# Side-chain swaps in a nanobody against an Hpt domain

A helical surface that mixes nonpolar and acidic residues poses a chemical problem: a binder must cover the hydrocarbon while leaving the charges either paired or in water. Such a site lies on this target, an Hpt domain-containing protein from Pontibacter. All structures and binding effects described here were computed, and none was tested experimentally.

Target sequence: MTAPSTLATLPQPLYDLTMIHKMSRGNEAFLRRTKQLFVDTVPQTLQEIQSSFDTADWSTVSASAHKLKATIDALRIESLKTIIRQVEQDAKEQTNLHLMGSNLELIVAVMSQVTDSFKEELAAAV

Starting nanobody: QVQLVESGGGLVQPGGSLRLSCAASGFVVGNFHMYWVRQAPGKGPEWLSHMSGGTGSTKYTDSVKGRFTISRDNAKNTLYLQMNSLKPDDTAVYYCVAQRVLFPNPLYWGQGTQVTVSS

Both chains are numbered sequentially, without antibody-specific numbering. The nanobody initially met the target through its CDR1 and CDR3 loops. Each trial made one swap in the working design, the best so far, and was compared with it.

## Trial 1: Pro104 to His

Replacing Pro104 in the binder's CDR3 with His gave a large predicted loss. The proline had no steady contact with the target, and the variant could not be placed reliably. Because proline restricts the backbone, it may have been shaping the loop.

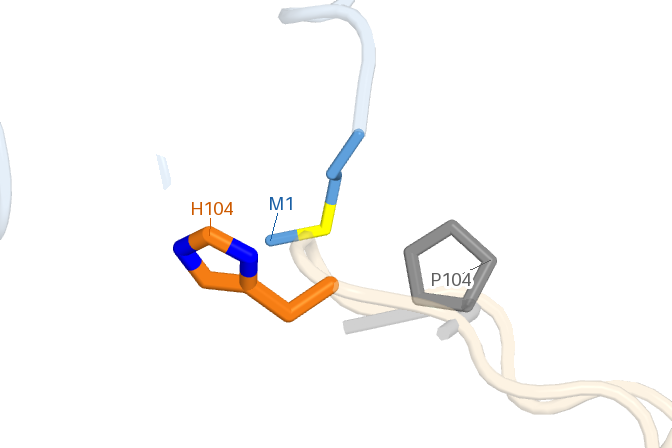
Pro104 (gray) to His (orange), overlaid on the earlier pose, with target Met1 (blue). In every panel, a dashed line is a polar contact in that particular model; only those that persist from model to model count as bonds in the text.

## Trial 2: Pro106 to Thr

Changing CDR3's Pro106 to Thr was strongly disfavored by the calculation. This proline also lacked lasting target contacts, and no dependable binding arrangement emerged without it. Added loop flexibility was a possible cause.

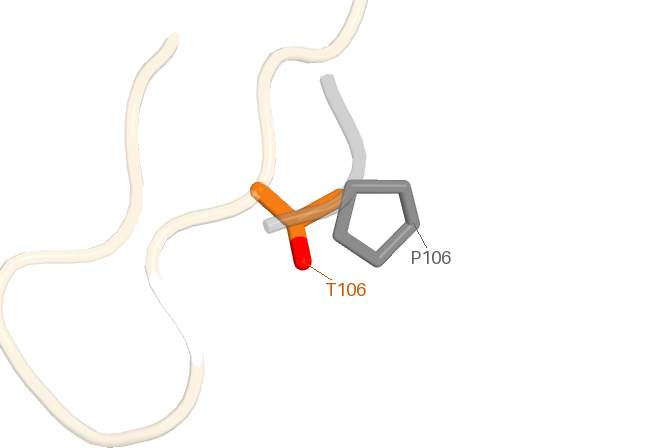
Pro106 to Thr, with no target residue close enough to be drawn.

## Trial 3: Phe103 to Ile

Predicted affinity fell when the binder's Phe103 became Ile. The CDR3 ring had rested against target Gln50 and Val108, whereas the variant's position was uncertain. Isoleucine is also hydrophobic, but probably lacked the reach and flat face to cover both residues.

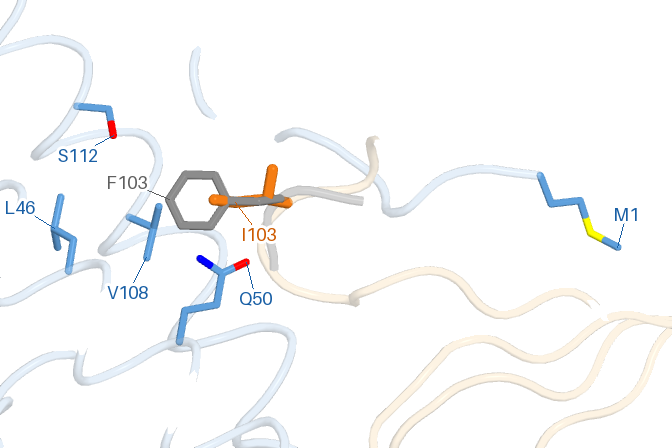
Phe103 to Ile, with target Leu46, Gln50, Val108 and Ser112.

## Trial 4: Pro104 to Leu

Swapping the binder's Pro104 for Leu was computed to be very unfavorable. Again there was no steady contact to lose and no trustworthy new complex to inspect. Polar and nonpolar replacements had fared alike, suggesting that proline's backbone constraint mattered.

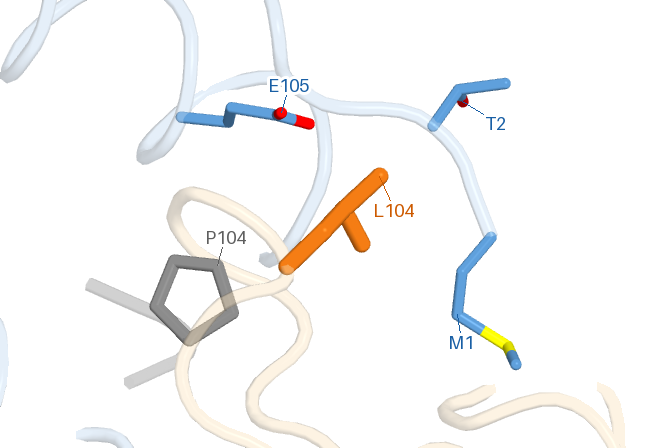
Pro104 to Leu, with target Met1, Thr2 and Glu105.

## Trial 5: Asn31 to Ser

Shortening Asn31 in CDR1 to Ser brought a large predicted loss. Asparagine had both leaned on target Phe53 and hydrogen-bonded to its backbone. The variant found no convincing placement, perhaps because serine was too short to do both jobs.

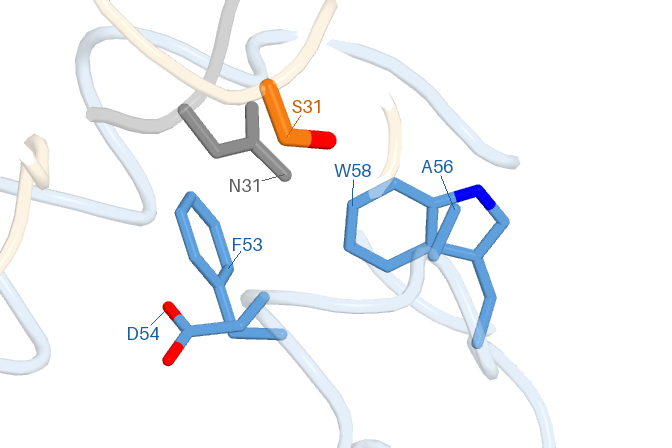
Asn31 to Ser, with target Phe53, Asp54, Ala56 and Trp58.

## Trial 6: Asn105 to His

The calculation disfavored changing Asn105 in CDR3 to His. The asparagine had no persistent partner on the target, and the variant's binding geometry was unresolved, so contacts did not explain the result.

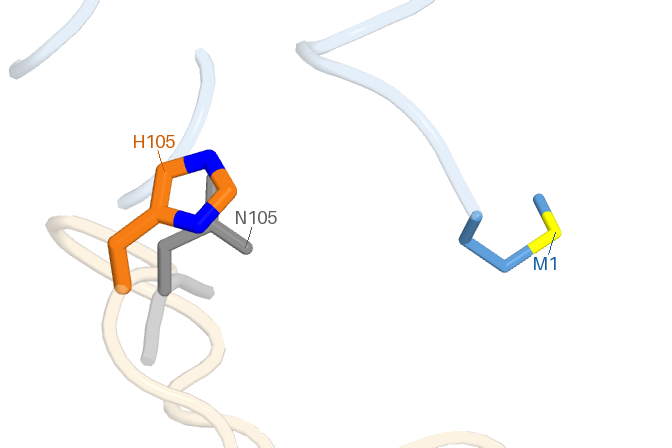
Asn105 to His, with target Met1.

## Trial 7: Asn105 to Gly

With the binder's Asn105 reduced to Gly, predicted affinity fell sharply. No direct contact had been at stake, yet the model could not position the variant with confidence. Removing the side chain may have loosened CDR3.

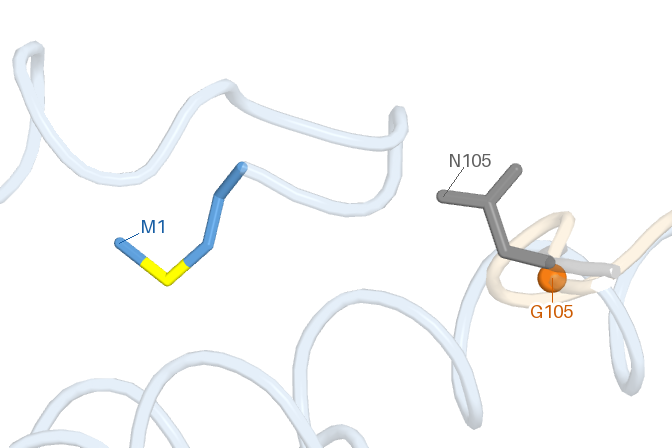
Asn105 to Gly, with target Met1.

## Trial 8: Asn105 to Met

Exchanging the same Asn105 for Met produced another large predicted loss, again without a reliable complex. Aromatic, minimal and long nonpolar replacements had all been disfavored. Asparagine's compact amide may have supported the loop's own conformation.

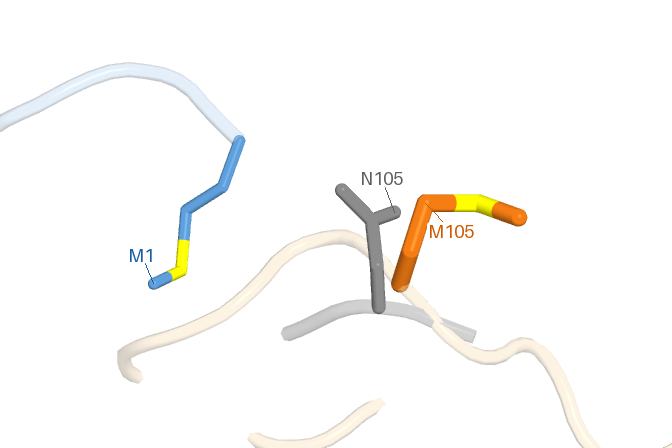
Asn105 to Met, overlaid on the earlier pose, with target Met1.

## Trial 9: Val28 to Ala

Trimming Val28 in CDR1 to Ala was computed to be unfavorable. Valine had touched target Thr55 while its backbone hydrogen-bonded to that of target Asp54. The variant's placement was doubtful. Alanine retains the same backbone groups, so reduced packing was the likelier cause.

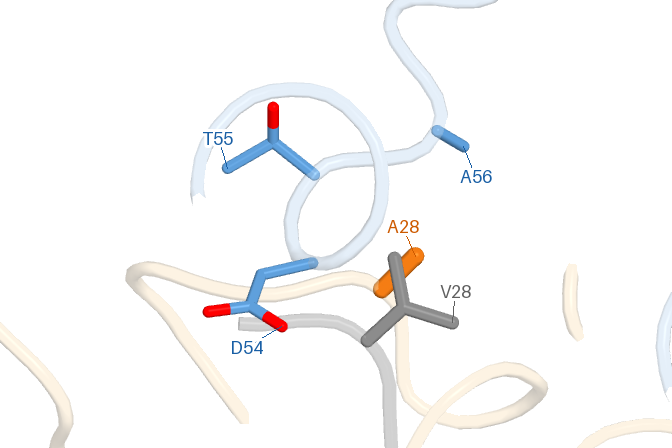
Val28 to Ala, with target Asp54, Thr55 and Ala56.

## Trial 10: Arg100 to Gly

Replacing Arg100 in CDR3 with Gly was heavily disfavored by the calculation. Arginine had lain against target Gln50 and formed a salt bridge with Asp54. Glycine could supply neither the surface nor the charge, and no credible binding mode emerged. The starting nanobody remained the working design.

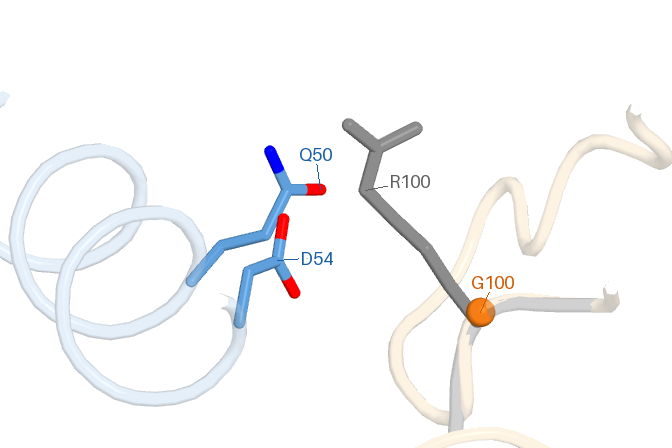
Arg100 to Gly, overlaid on the earlier pose, with target Gln50 and Asp54.

## Trial 11: Val101 to Arg

Predicted affinity rose when Val101 in CDR3 became Arg. Valine had packed against target Phe53 and Gly101. Arginine kept those contacts, hydrogen-bonded to Ser102, and both touched and formed a salt bridge with Glu105. The binder's Phe27 and Arg100 also gained packing against target Asp54.

Either the longer hydrocarbon stem or the charged tip could have been responsible. The swap was carried into the working design.

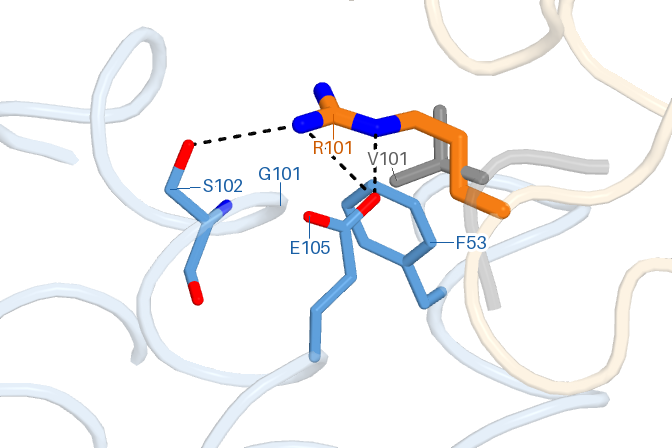
Val101 to Arg, with target Phe53, Gly101, Ser102 and Glu105.

## Trial 12: Asn31 to Gln

Lengthening the binder's Asn31 to Gln caused a large predicted loss. The hydrogen bond to the backbone of target Phe53 survived, but packing shifted from Phe53 to Asp54 and Trp58. Meanwhile, the binder's Arg101 lost its packing against target Gly101 and Glu105 and its hydrogen bond to Ser102. One extra methylene apparently disturbed the fit across both loops.

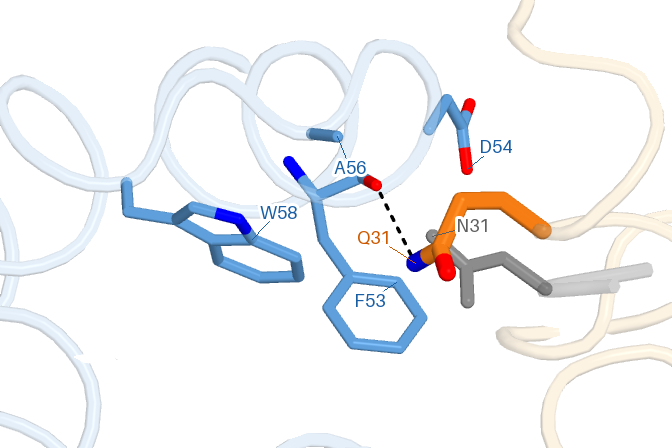
Asn31 to Gln, with target Phe53, Asp54, Ala56 and Trp58.

## Trial 13: Leu102 to Ile

Converting Leu102 in CDR3 to its isomer Ile was computed to be highly unfavorable. In the working design, leucine nestled among target Ile49, Gln50, Phe53, Leu104, Glu105 and Val108. The variant could not be seated reliably. With size and hydrophobicity essentially unchanged, branching nearer the backbone probably spoiled the fit.

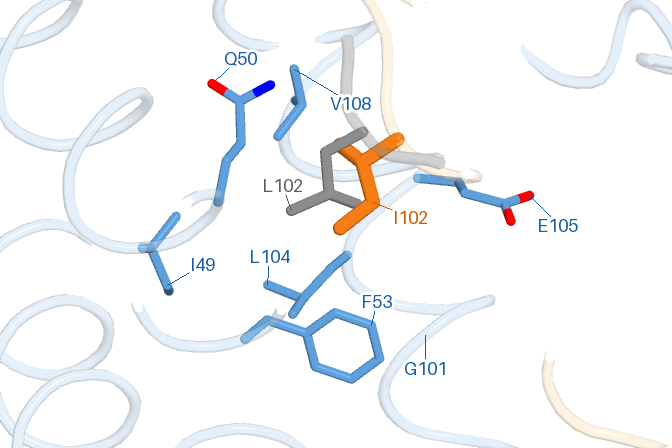
Leu102 to Ile, with target Ile49, Gln50, Phe53, Leu104, Glu105 and Val108.

## Trial 14: Arg101 to Asn

Predicted affinity fell steeply when the binder's Arg101 became Asn. Arginine had stretched from target Phe53 and Gly101 to Ser102 and Glu105, while the variant had no well-defined placement. A short amide probably offered too little reach and nonpolar surface beside Phe53.

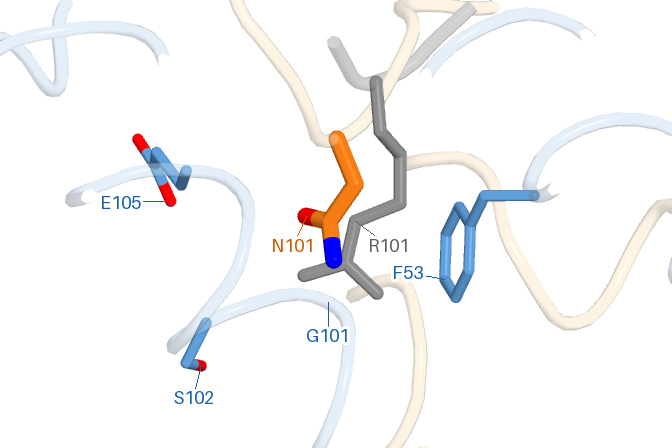
Arg101 to Asn, with target Phe53, Gly101, Ser102 and Glu105.

## Trial 15: Leu102 to Trp

Enlarging the binder's Leu102 to Trp led to a large predicted loss. The model gave no dependable arrangement for the indole in leucine's niche among target Ile49, Phe53 and Leu104. Together with the isoleucine result, this suggested a site selective for shape.

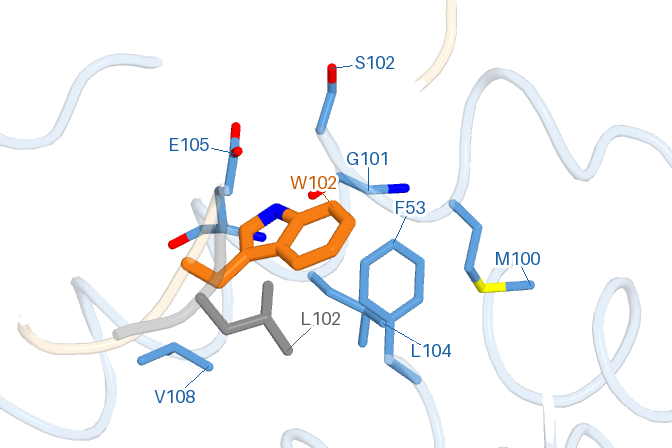
Leu102 to Trp, overlaid on the earlier pose, with target Phe53, Leu104, Glu105 and Val108.

## Trial 16: Asn31 to Leu

The calculation disfavored swapping the binder's Asn31 for Leu. Leucine still touched target Phe53 and added Ala56 and Trp58, but lost the hydrogen bond. Elsewhere, binder Thr55 met target His98, while binder Phe27 and Leu102 lost contact with target Asp54 and Ile49, respectively. Considering serine and glutamine too, the position seemed to need both an amide and asparagine's exact length.

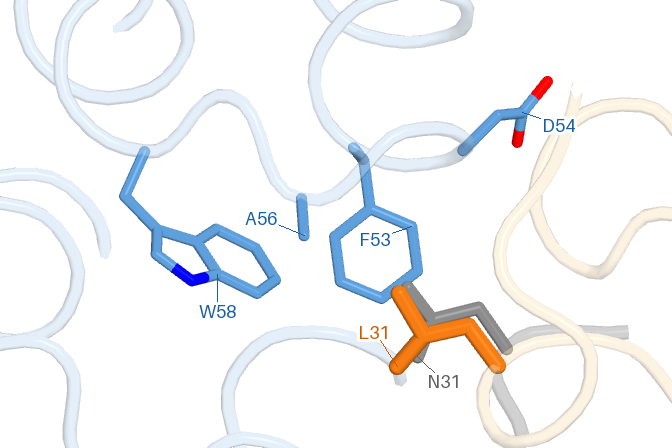
Asn31 to Leu, with target Phe53, Asp54, Ala56 and Trp58.

## Trial 17: Arg100 to Val

Substituting Val for the binder's Arg100 was computed to be strongly unfavorable. Arginine by then packed against target Gln50 and Asp54, hydrogen-bonding to the first and pairing with the charge of the second. The variant's placement was unreliable. Like glycine, valine lacked the length and polar tip that this pair apparently required.

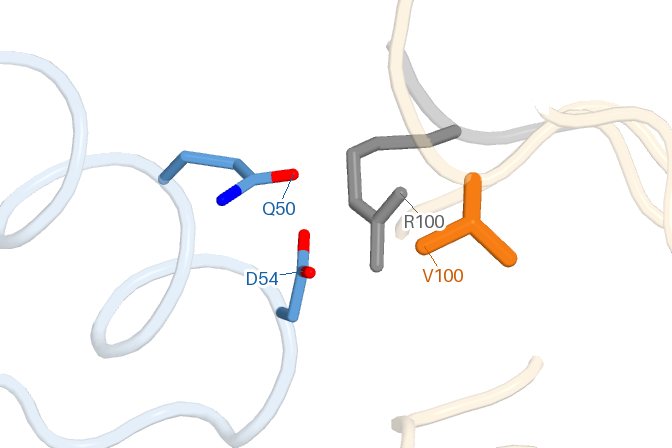
Arg100 to Val, overlaid on the earlier pose, with target Gln50 and Asp54.

## Trial 18: Arg101 to Met

Changing the binder's Arg101 to Met yielded a predicted gain and became the working design. Methionine kept the packing against target Phe53 and Gly101 but gave up the interactions with Ser102 and Glu105, so the salt bridge was dispensable.

Valine had touched the same residues, so contacts alone did not explain the advantage. A long, flexible nonpolar chain may have covered them better, without the cost of drawing arginine's charge out of water.

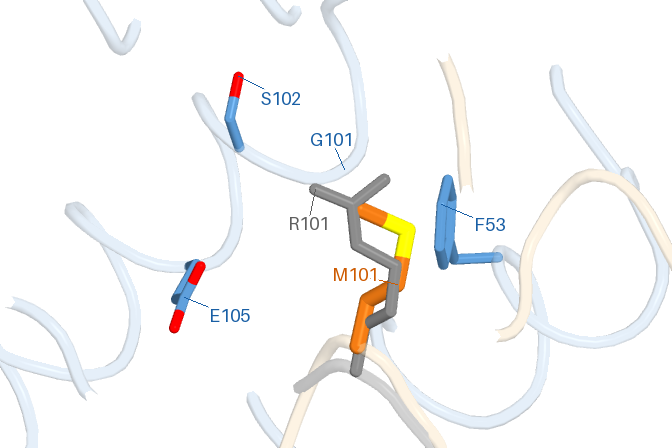
Arg101 to Met, with target Phe53, Gly101, Ser102 and Glu105.

## The final design

The best design differed from the start only by Val101 to Met, a large predicted gain overall. Its interface was modeled with moderate confidence and included contacts absent at the start, among them binder Tyr35 with target Met1 and binder Phe103 with target Leu46.

Final nanobody: QVQLVESGGGLVQPGGSLRLSCAASGFVVGNFHMYWVRQAPGKGPEWLSHMSGGTGSTKYTDSVKGRFTISRDNAKNTLYLQMNSLKPDDTAVYYCVAQRMLFPNPLYWGQGTQVTVSS

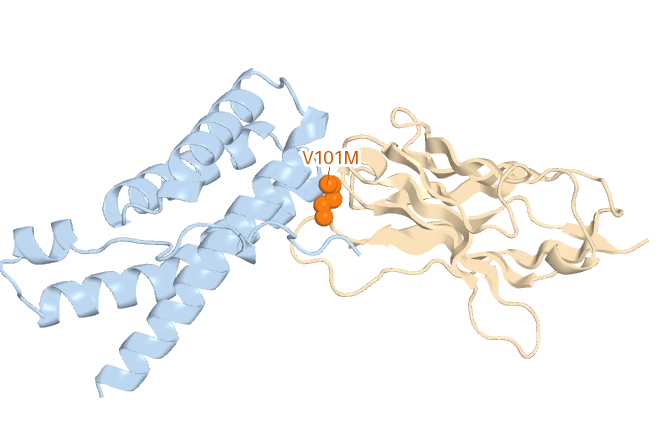
The final complex, with the target pale blue, the binder pale orange and the Val101 to Met swap as orange spheres.

## What this target wants from a binder

The predictions favored three adjacent hydrophobic side chains in CDR3: a long, flexible Met101 over target Phe53 and Gly101, a closely fitted Leu102 among target Ile49, Phe53 and Leu104, and an aromatic Phe103 against target Leu46, Gln50 and Val108. Beside these, they favored binder Arg100 paired with target Asp54, binder Asn31 bonded to the backbone of target Phe53, and binder Val28 against target Thr55.

The calculations argued against shortening binder residues 28 or 100, changing the length or polarity of residue 31, placing a short polar group at 101, or reshaping 102 and 103. They also favored keeping the binder's Pro104, Asn105 and Pro106, which made no steady target contacts but may have held CDR3 in shape.